The site on this bacterial SCP2 domain-containing protein poses a mixed chemical problem. Its helices present aromatic and aliphatic side chains that favor burial, while an adjoining loop and strand present charged residues and backbone groups that need water or polar partners. A binder, here a nanobody, must accommodate both. All structures and binding effects described here are computed predictions, not experimental measurements.

Target sequence: MTAATRAPSAQAWADAFAEASNTDPEIQAHGKYFTCSYLLDATERSYVVEVQSGRVTNVAVDPGPLDVAYDFAIRASAETWRGFGEPVPAPMFHGIWAATFQRDMRLEGKVLVLMQNLRCITRQIELLRVVGAPV

Starting nanobody: QVQLQESGGGVVGPGGSLRLACAFSGRISSIFLAAWFRQTPGEERDFVAAILWSDGIASYGDFVEGRFTITRDNAKNTVNLQMNFLKPEDTADYYCAARVRISGTGDLDYWGQGTQVTVSS

The two are predicted to dock like this:
Amino acid sequence: MTAATRAPSAQAWADAFAEASNTDPEIQAHGKYFTCSYLLDATERSYVVEVQSGRVTNVAVDPGPLDVAYDFAIRASAETWRGFGEPVPAPMFHGIWAATFQRDMRLEGKVLVLMQNLRCITRQIELLRVVGAPV
Amino acid sequence: QVQLQESGGGVVGPGGSLRLACAFSGRISSIFLAAWFRQTPGEERDFVAAILWSDGIASYGDFVEGRFTITRDNAKNTVNLQMNFLKPEDTADYYCAARVRISGTGDLDYWGQGTQVTVSS
């Protein structure tokens, strides 16, 4: 037990996100080539999501500086991410593009990899309506 | 530092076509994303289409339903939106946007002033 009592909600979120993604029918149907890693960065909380052939294999909570091995990052304030976590999000939060141009969301790194997997990544972002924001 | 000028808007009947263009000028070498949005009075801007400048890979809003195509022309420094099978609900002000990635960590967004598309029944 290394830090068991300090951030149980973050690990619970990570487990729930992986489970929601791994049981999602759209990702199962379209995720054959969905293989990448990416950072979900909410400023004071972050996760690295690792995906292999449509399956989330790991969600690392608050990665250290040496854990920067990911293809791309999606960065935003906690407030912006909370917008995606509402059960019925405002239109600004129906995908990443409105937020990237009209709120504080930024895309960094190998954005080509993001675009190549956008259908599945968009679906994972939609799952925040059920799992909650990654804050 | 980057100026965007839309053109090609106008009035068309249902089922018609229009081609919007967005011309970039200024410090355009750092554009990494371009996009089209649309807005009706009293509402927030809706995402229409985006294109990754380097590779030309595009994404579309759900309402597009295969009717619109975004393309870019590196030689003319333009991004275009071909709109086919237009419906009255496509009536809106259409805005182009560009994201400029400054070396290091900075992204800056630029917006055009908009061009009106009216699909009259």

Numbering runs sequentially along each chain and follows no antibody scheme. At the start, the binder's Leu33, Phe47, Ala50 and Ser59 surround target Trp97, while its Ala35, Phe37, Ala97, Arg99 and Trp111 meet target Phe101. Its CDR2 loop covers target Val111, Leu112 and Met115. Every substitution is made in the binder, and each trial is compared with the incumbent, the leading design at that point.

## Trial 1: positions 35 and 107

For A35S with D107F, predicted binding to the target is lower. Beforehand, the binder's Ala35 in CDR1 rests against target Phe101, and its Asp107 in CDR3 only grazes target Leu107. The variant cannot be placed reliably, so its contacts are unknown. A hydroxyl beside an aromatic ring may be costly to bury, but neither substitution is isolated. The starting design remains the incumbent.

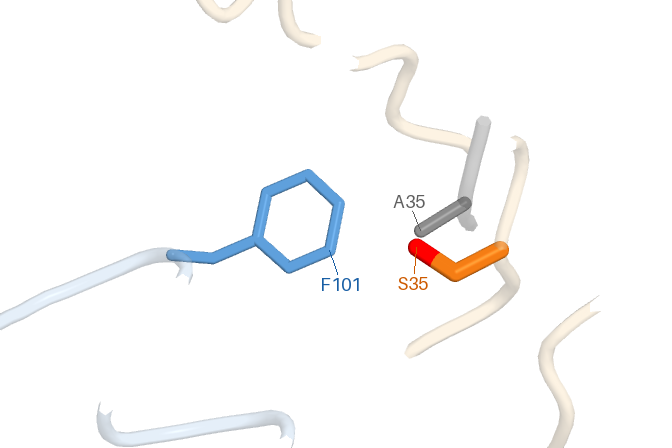
A35S is shown near target Phe101, with the old side chain gray, the new one orange and target residues blue. In every panel, a dashed line is a polar contact in that particular model; a bond that most other predictions lack is treated as absent in the text.

## Trial 2: positions 35 and 59

Judged against the incumbent, A35F with S59I confers diminished predicted binding. The binder's Ser59 in CDR2 originally touches and hydrogen-bonds to target Trp97, a bond that an isoleucine side chain cannot make. Phenylalanine also adds considerable bulk where Ala35 meets target Phe101. Either could disrupt the fit, but the modelled arrangement is too uncertain to tell. Neither is kept.

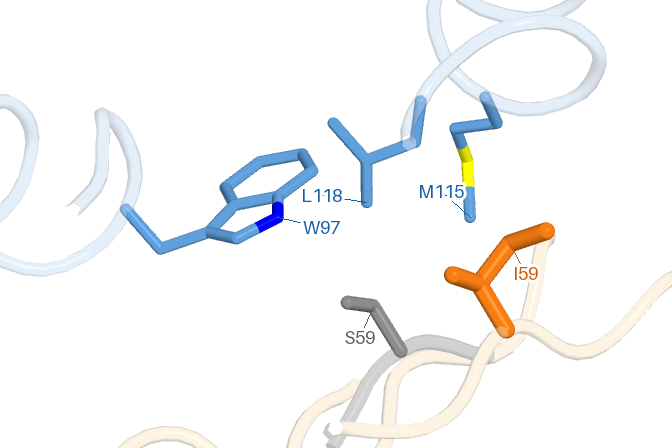
S59I is shown with target Trp97, Met115 and Leu118.

## Trial 3: position 107

D107Y counts as a clear winner, with a large rise in predicted binding. Where aspartate only grazes target Leu107, tyrosine hydrogen-bonds to that residue's backbone and lies against target Arg106. The binder's Phe32 meanwhile loses contact with target Val111. The gain may come from these new contacts, from removing a carboxylate that is costly to desolvate, or from both. This variant becomes the incumbent.

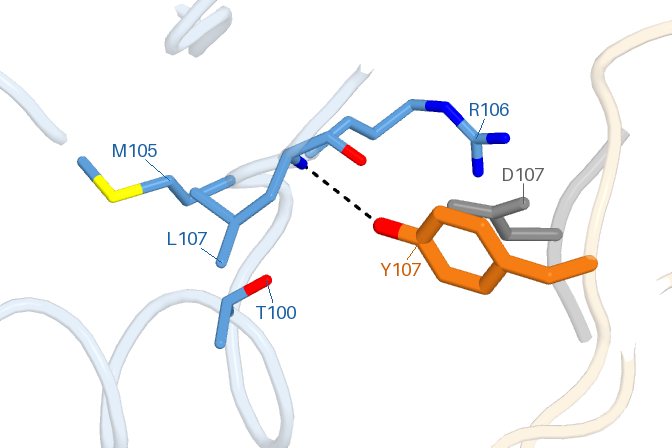
D107Y is shown with target Thr100, Met105, Arg106 and Leu107.

## Trial 4: positions 55 and 57

The pair D55E and I57A is a loss for predicted binding. Both CDR2 positions keep their partners, target Leu112 and Met115 respectively. The binder's Ser59 also reaches Met115, while its Glu44 loses a salt bridge to target Arg103. Alanine plausibly covers the methionine less well than isoleucine, although the glutamate may contribute to the loss. The pair is discarded.

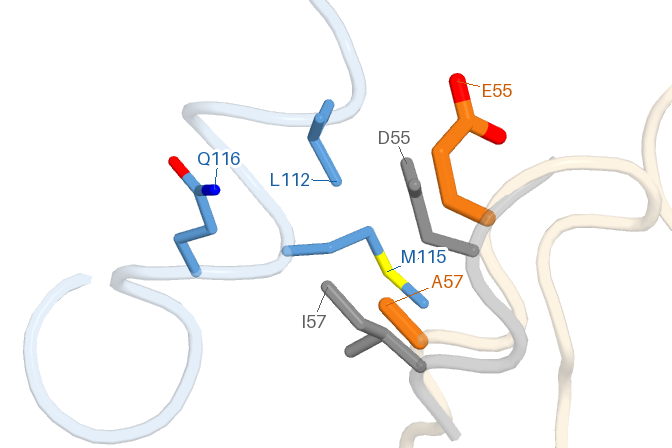
I57A and D55E are shown with target Leu112, Met115 and Gln116.

## Trial 5: positions 57 and 102

The predicted binding outcome for I57A with I102L, relative to the incumbent, is a large loss. The binder's Ala57 still touches target Met115, but its Asp55 leaves target Leu112. Position 102 in CDR3 has no persistent partner as either isoleucine or leucine, so any effect there is probably indirect, perhaps through loop shape. The contacts do not explain the size of the loss, and neither substitution is retained.

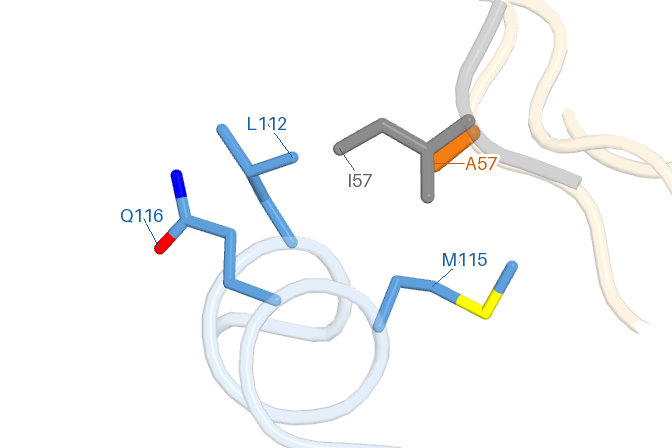
I57A is shown beside target Leu112, Met115 and Gln116.

## Trial 6: positions 57 and 99

For I57A with R99K, modelled binding is lower. The binder's Ala57 now only brushes target Met115, its Asp55 leaves target Leu112, and its Phe32 regains target Val111. In CDR3, Lys99 preserves arginine's contacts with target Thr100 and Phe101 and the hydrogen bond to the Thr100 backbone, but loses the bond to the threonine side chain. I57A recurs in these setbacks, which suggests that nonpolar bulk matters there, although it is never tested alone. The incumbent stands.

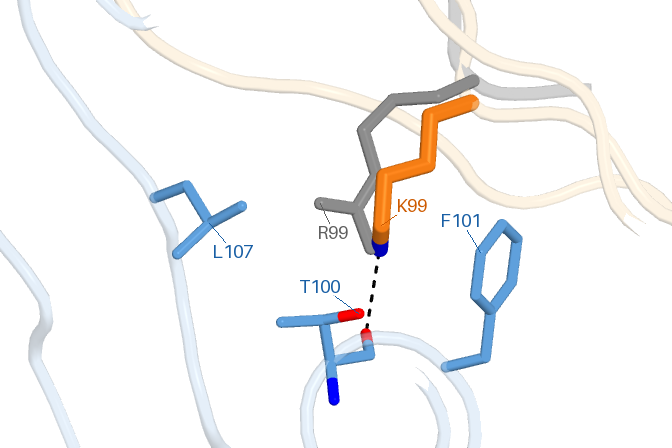
R99K is shown with target Thr100, Phe101 and Leu107.

## Trial 7: position 109

Compared with the incumbent, D109S confers diminished predicted binding. In CDR3, serine keeps aspartate's contact with target Phe101 and adds a hydrogen bond to its backbone. The binder's Phe32 gains target Leu107 and Val111, and its Leu52 also gains Val111. In the framework, however, Phe37 leaves target Gln102, and Glu44 loses both target Met92 and the salt bridge to target Arg103. These losses may outweigh the gains in this background. The substitution is not adopted here.

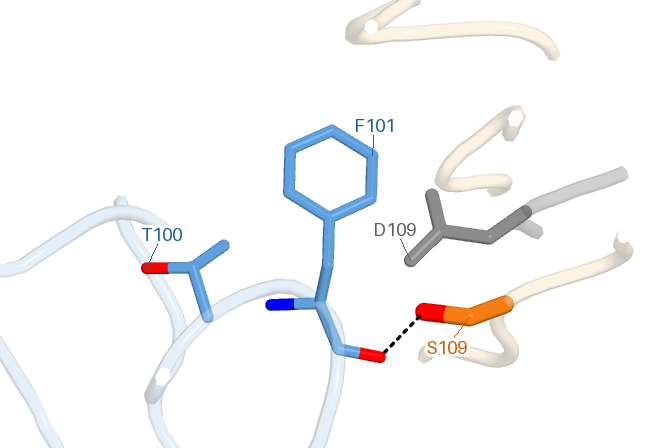
D109S is shown with target Thr100 and Phe101.

## Trial 8: position 32

F32Q counts as a loser for predicted binding. The incumbent's Phe32 in CDR1 has no lasting target contact, whereas glutamine hydrogen-bonds to the backbone of target Leu107. The binder's Leu52 gains target Val111 and its Ile57 gains target Gln116. Against this, its Leu33 leaves target Phe101, and its Glu44 loses target Met92 and Arg103. The new bond apparently does not pay for the rearrangement, and the incumbent is unchanged.

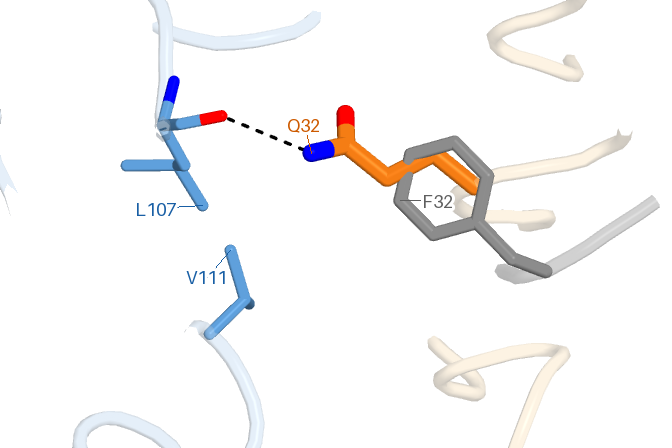
F32Q is shown with target Leu107 and Val111.

## Trial 9: position 35

A35F alone is a loss for expected binding. The ring reaches target Trp97 as well as alanine's partner, Phe101. The binder's Phe32 and Leu33 gain target Val111 and Met115 respectively, but its Leu33, Phe37 and Asp55 lose target Phe101, Gln102 and Leu112 respectively. The pattern suggests that extra bulk displaces neighbors from an already filled region. Alanine stays.

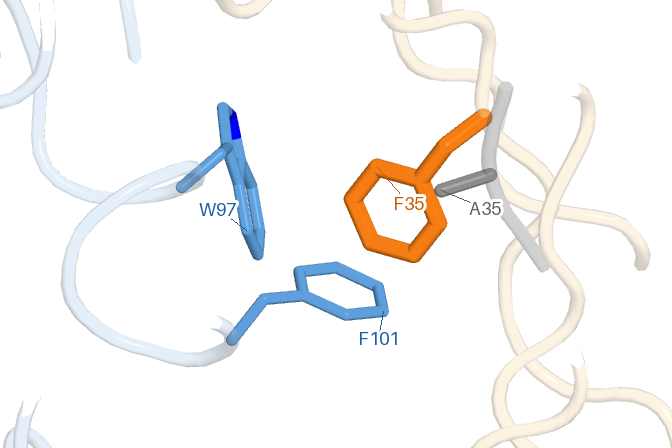
A35F is shown with target Trp97 and Phe101.

## Trial 10: positions 57 and 107

The computed binding outcome for I57L with Y107F, against the incumbent, is a large loss. The binder's Ile57 originally meets target Met115, while its Tyr107 lies against target Arg106 and bonds to the target Leu107 backbone. No dependable complex emerges for the variant. Both changes are conservative, one moving a branch point and the other removing a hydroxyl, and their effects cannot be separated. Both are dropped.

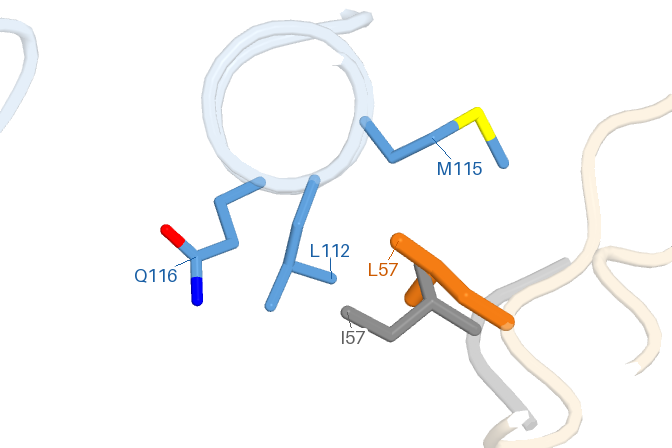
I57L is shown with target Leu112, Met115 and Gln116.

## Trial 11: position 33

For L33I, predicted binding is essentially steady. Isoleucine at this CDR1 position touches target Trp97 and Phe101, just as leucine does. The two isomers have the same volume and appear to serve the aromatic pair about equally. The incumbent keeps leucine.

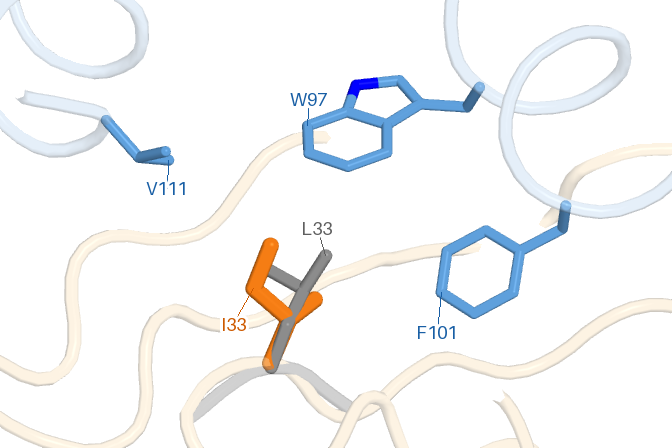
L33I is shown with target Trp97, Phe101 and Val111.

## Trial 12: position 55

Judged against the incumbent, D55G confers no appreciable change in predicted binding. Aspartate touches target Leu112, while glycine has no stable partner. A carboxylate is a poor match for a leucine side chain, so the lost contact is probably worth little. Aspartate is retained.

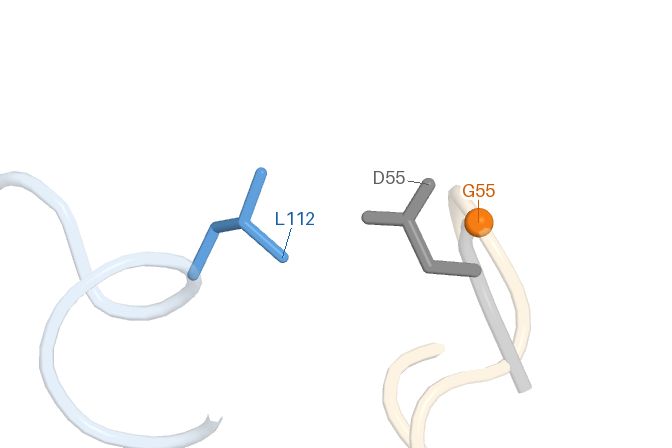
D55G is shown with target Leu112.

## Trial 13: positions 32 and 109

F32Q with D109S counts as a winner, raising predicted binding by a large margin. The binder's Gln32, replacing a disengaged phenylalanine, hydrogen-bonds to the target Leu107 backbone. Its Ser109 adds a backbone bond to the existing contact with target Phe101. Its Leu52 and Ile57 gain target Val111 and Gln116 respectively, while its Phe37 loses target Gln102 and its Glu44 loses target Met92 and Arg103.

Each substitution alone lowers predicted binding on this same incumbent, so the benefit belongs to the combination. The two bonds may jointly support a shifted fit that neither sustains alone, although the contacts largely repeat those of the single variants and do not settle the cause. This variant becomes the incumbent.

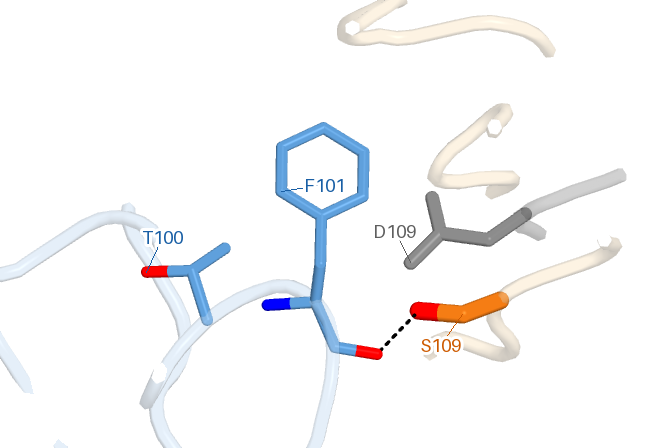
D109S is shown beside target Thr100 and Phe101.

## Trial 14: position 33

L33V is a large loss for predicted binding. Valine still touches target Trp97 and Phe101, but the binder's Ser59 no longer lies against Trp97, while its Phe37 regains target Gln102. Since isoleucine is tolerated on the earlier incumbent, the likelier problem is reduced volume rather than branching: valine, one carbon smaller, may underfill the space. Leucine stays.

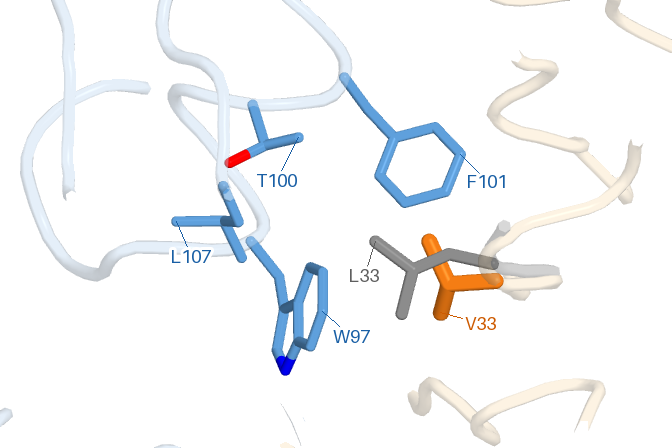
L33V is shown with target Trp97, Thr100, Phe101 and Leu107.

## Trial 15: position 35

The modelled binding outcome for A35L, relative to the incumbent, is a large loss. Leucine adds target Trp97 to alanine's contact with Phe101, and the binder's Leu33, Phe37 and Glu44 gain target Met115, Trp97 and Met92 respectively. However, its Gln32 loses the bond to target Leu107, its Ala50 leaves target Trp97, and its Leu52 leaves target Val111. As with phenylalanine, added bulk seems to push the interface out of alignment. The variant is set aside.

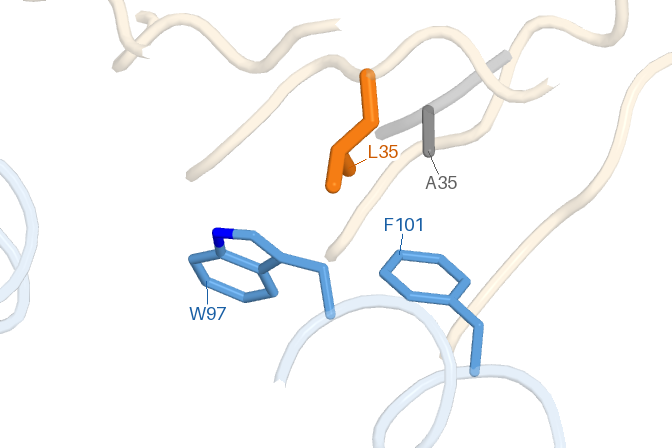
A35L is shown with target Trp97 and Phe101.

## Trial 16: positions 33 and 99

For L33I with R99D, predicted binding is much lower. The binder's Ile33 preserves the contacts with target Trp97 and Phe101. Its Asp99 keeps only Phe101, losing arginine's contact with target Thr100 and its hydrogen bonds to the backbones of target Thr100 and Met105. Aspartate is short and cannot donate such bonds through its charged side chain. Because L33I is neutral on the earlier incumbent, R99D is the probable cause. Neither is kept.

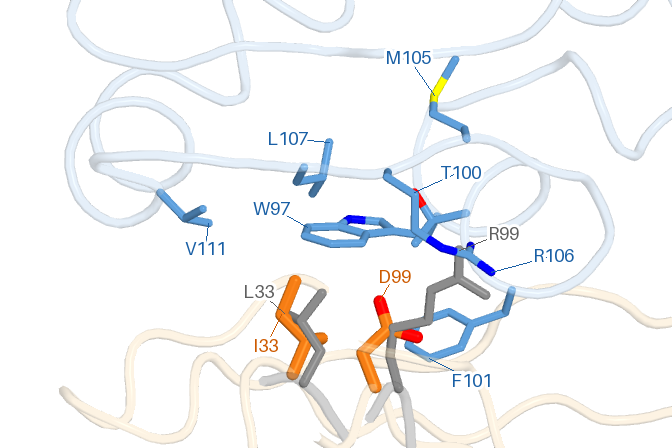
L33I and R99D are shown with target Trp97, Thr100, Phe101, Met105, Arg106, Leu107 and Val111.

## Trial 17: position 107

Compared with the incumbent, Y107R confers essentially no change in predicted binding. Tyrosine here lies against target Arg106. Arginine finds no consistent partner, but the binder's neighboring Leu108 takes up the Arg106 contact. The ring thus appears replaceable in this background, and the earlier gain from D107Y may owe something to removing aspartate. Tyrosine is retained.

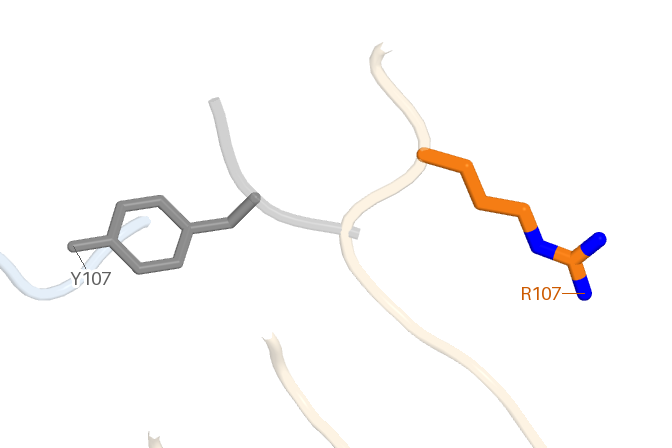
Y107R is shown with the old binder laid onto the new pose and no target residue close enough to draw.

## Trial 18: positions 58 and 99

A58T with R99Y counts as a loser for predicted binding. Position 58 in CDR2 only skims target Met115 as either residue. The binder's Tyr99 keeps contact with target Thr100 and Phe101, but exchanges arginine's backbone bonds to target Thr100 and Met105 for one to target Leu107. The binder's Gln32 loses its own bond to Leu107, possibly through competition. This points toward R99Y without isolating it, and the incumbent stands.

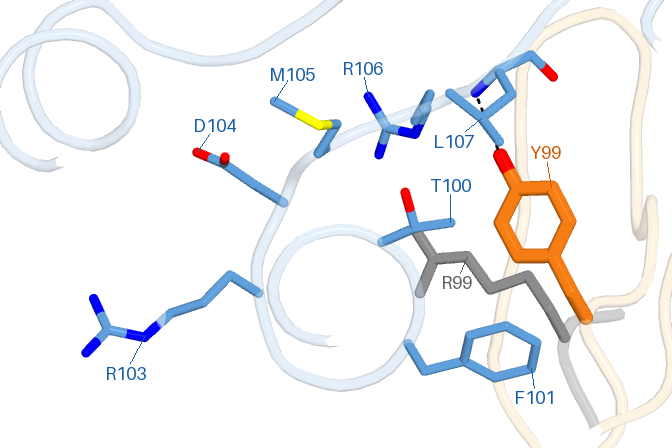
R99Y is shown with target Thr100, Phe101, Arg103, Asp104, Met105, Arg106 and Leu107.

## The resulting design

The best design overall is that of trial 13, carrying F32Q, D107Y and D109S. Its predicted binding is far better than that of the start, and its interface is modelled with confidence.

Final nanobody: QVQLQESGGGVVGPGGSLRLACAFSGRISSIQLAAWFRQTPGEERDFVAAILWSDGIASYGDFVEGRFTITRDNAKNTVNLQMNFLKPEDTADYYCAARVRISGTGYLSYWGQGTQVTVSS

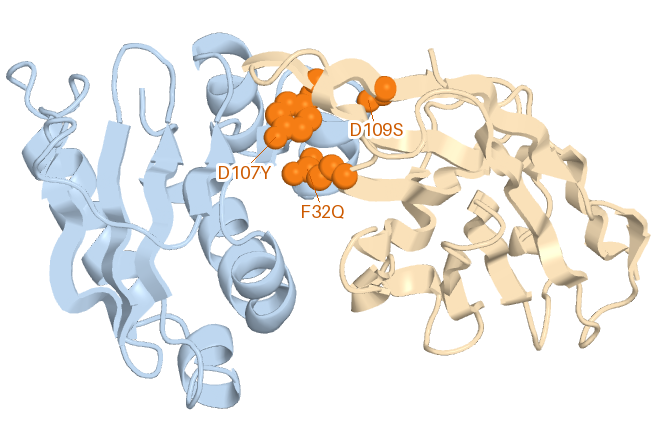
The whole final complex is shown with the target pale blue, the binder pale orange and the side chains that differ from the start as orange spheres.

## What the target asks of a binder

The predictions favor a closely fitted, mostly nonpolar surface around target Trp97 and Phe101. In the binder, this means leucine or isoleucine at 33 and a small alanine at 35, alongside Phe37, Phe47, Ala50, Ala97 and Trp111, which are never varied. The binder's Ser59 supplies a hydrogen bond to target Trp97. Its Leu52 and Ile57 cover the helical patch around target Leu112 and Met115, while the side chain at 55 appears dispensable.

Around this core, the predictions favor polar side chains that reach the target's backbone: arginine at binder position 99 for target Thr100 and Met105, and glutamine at 32 together with serine at 109 for target Leu107 and Phe101. At binder position 107, tyrosine is preferred to aspartate, and arginine serves about as well in the final background.

They disfavor bulky residues at 35, valine at 33, and either F32Q or D109S without the other. Replacing the binder's Ile57, Ser59 or Arg99, or placing phenylalanine at 107, also looks unfavorable, although that evidence comes only from paired substitutions.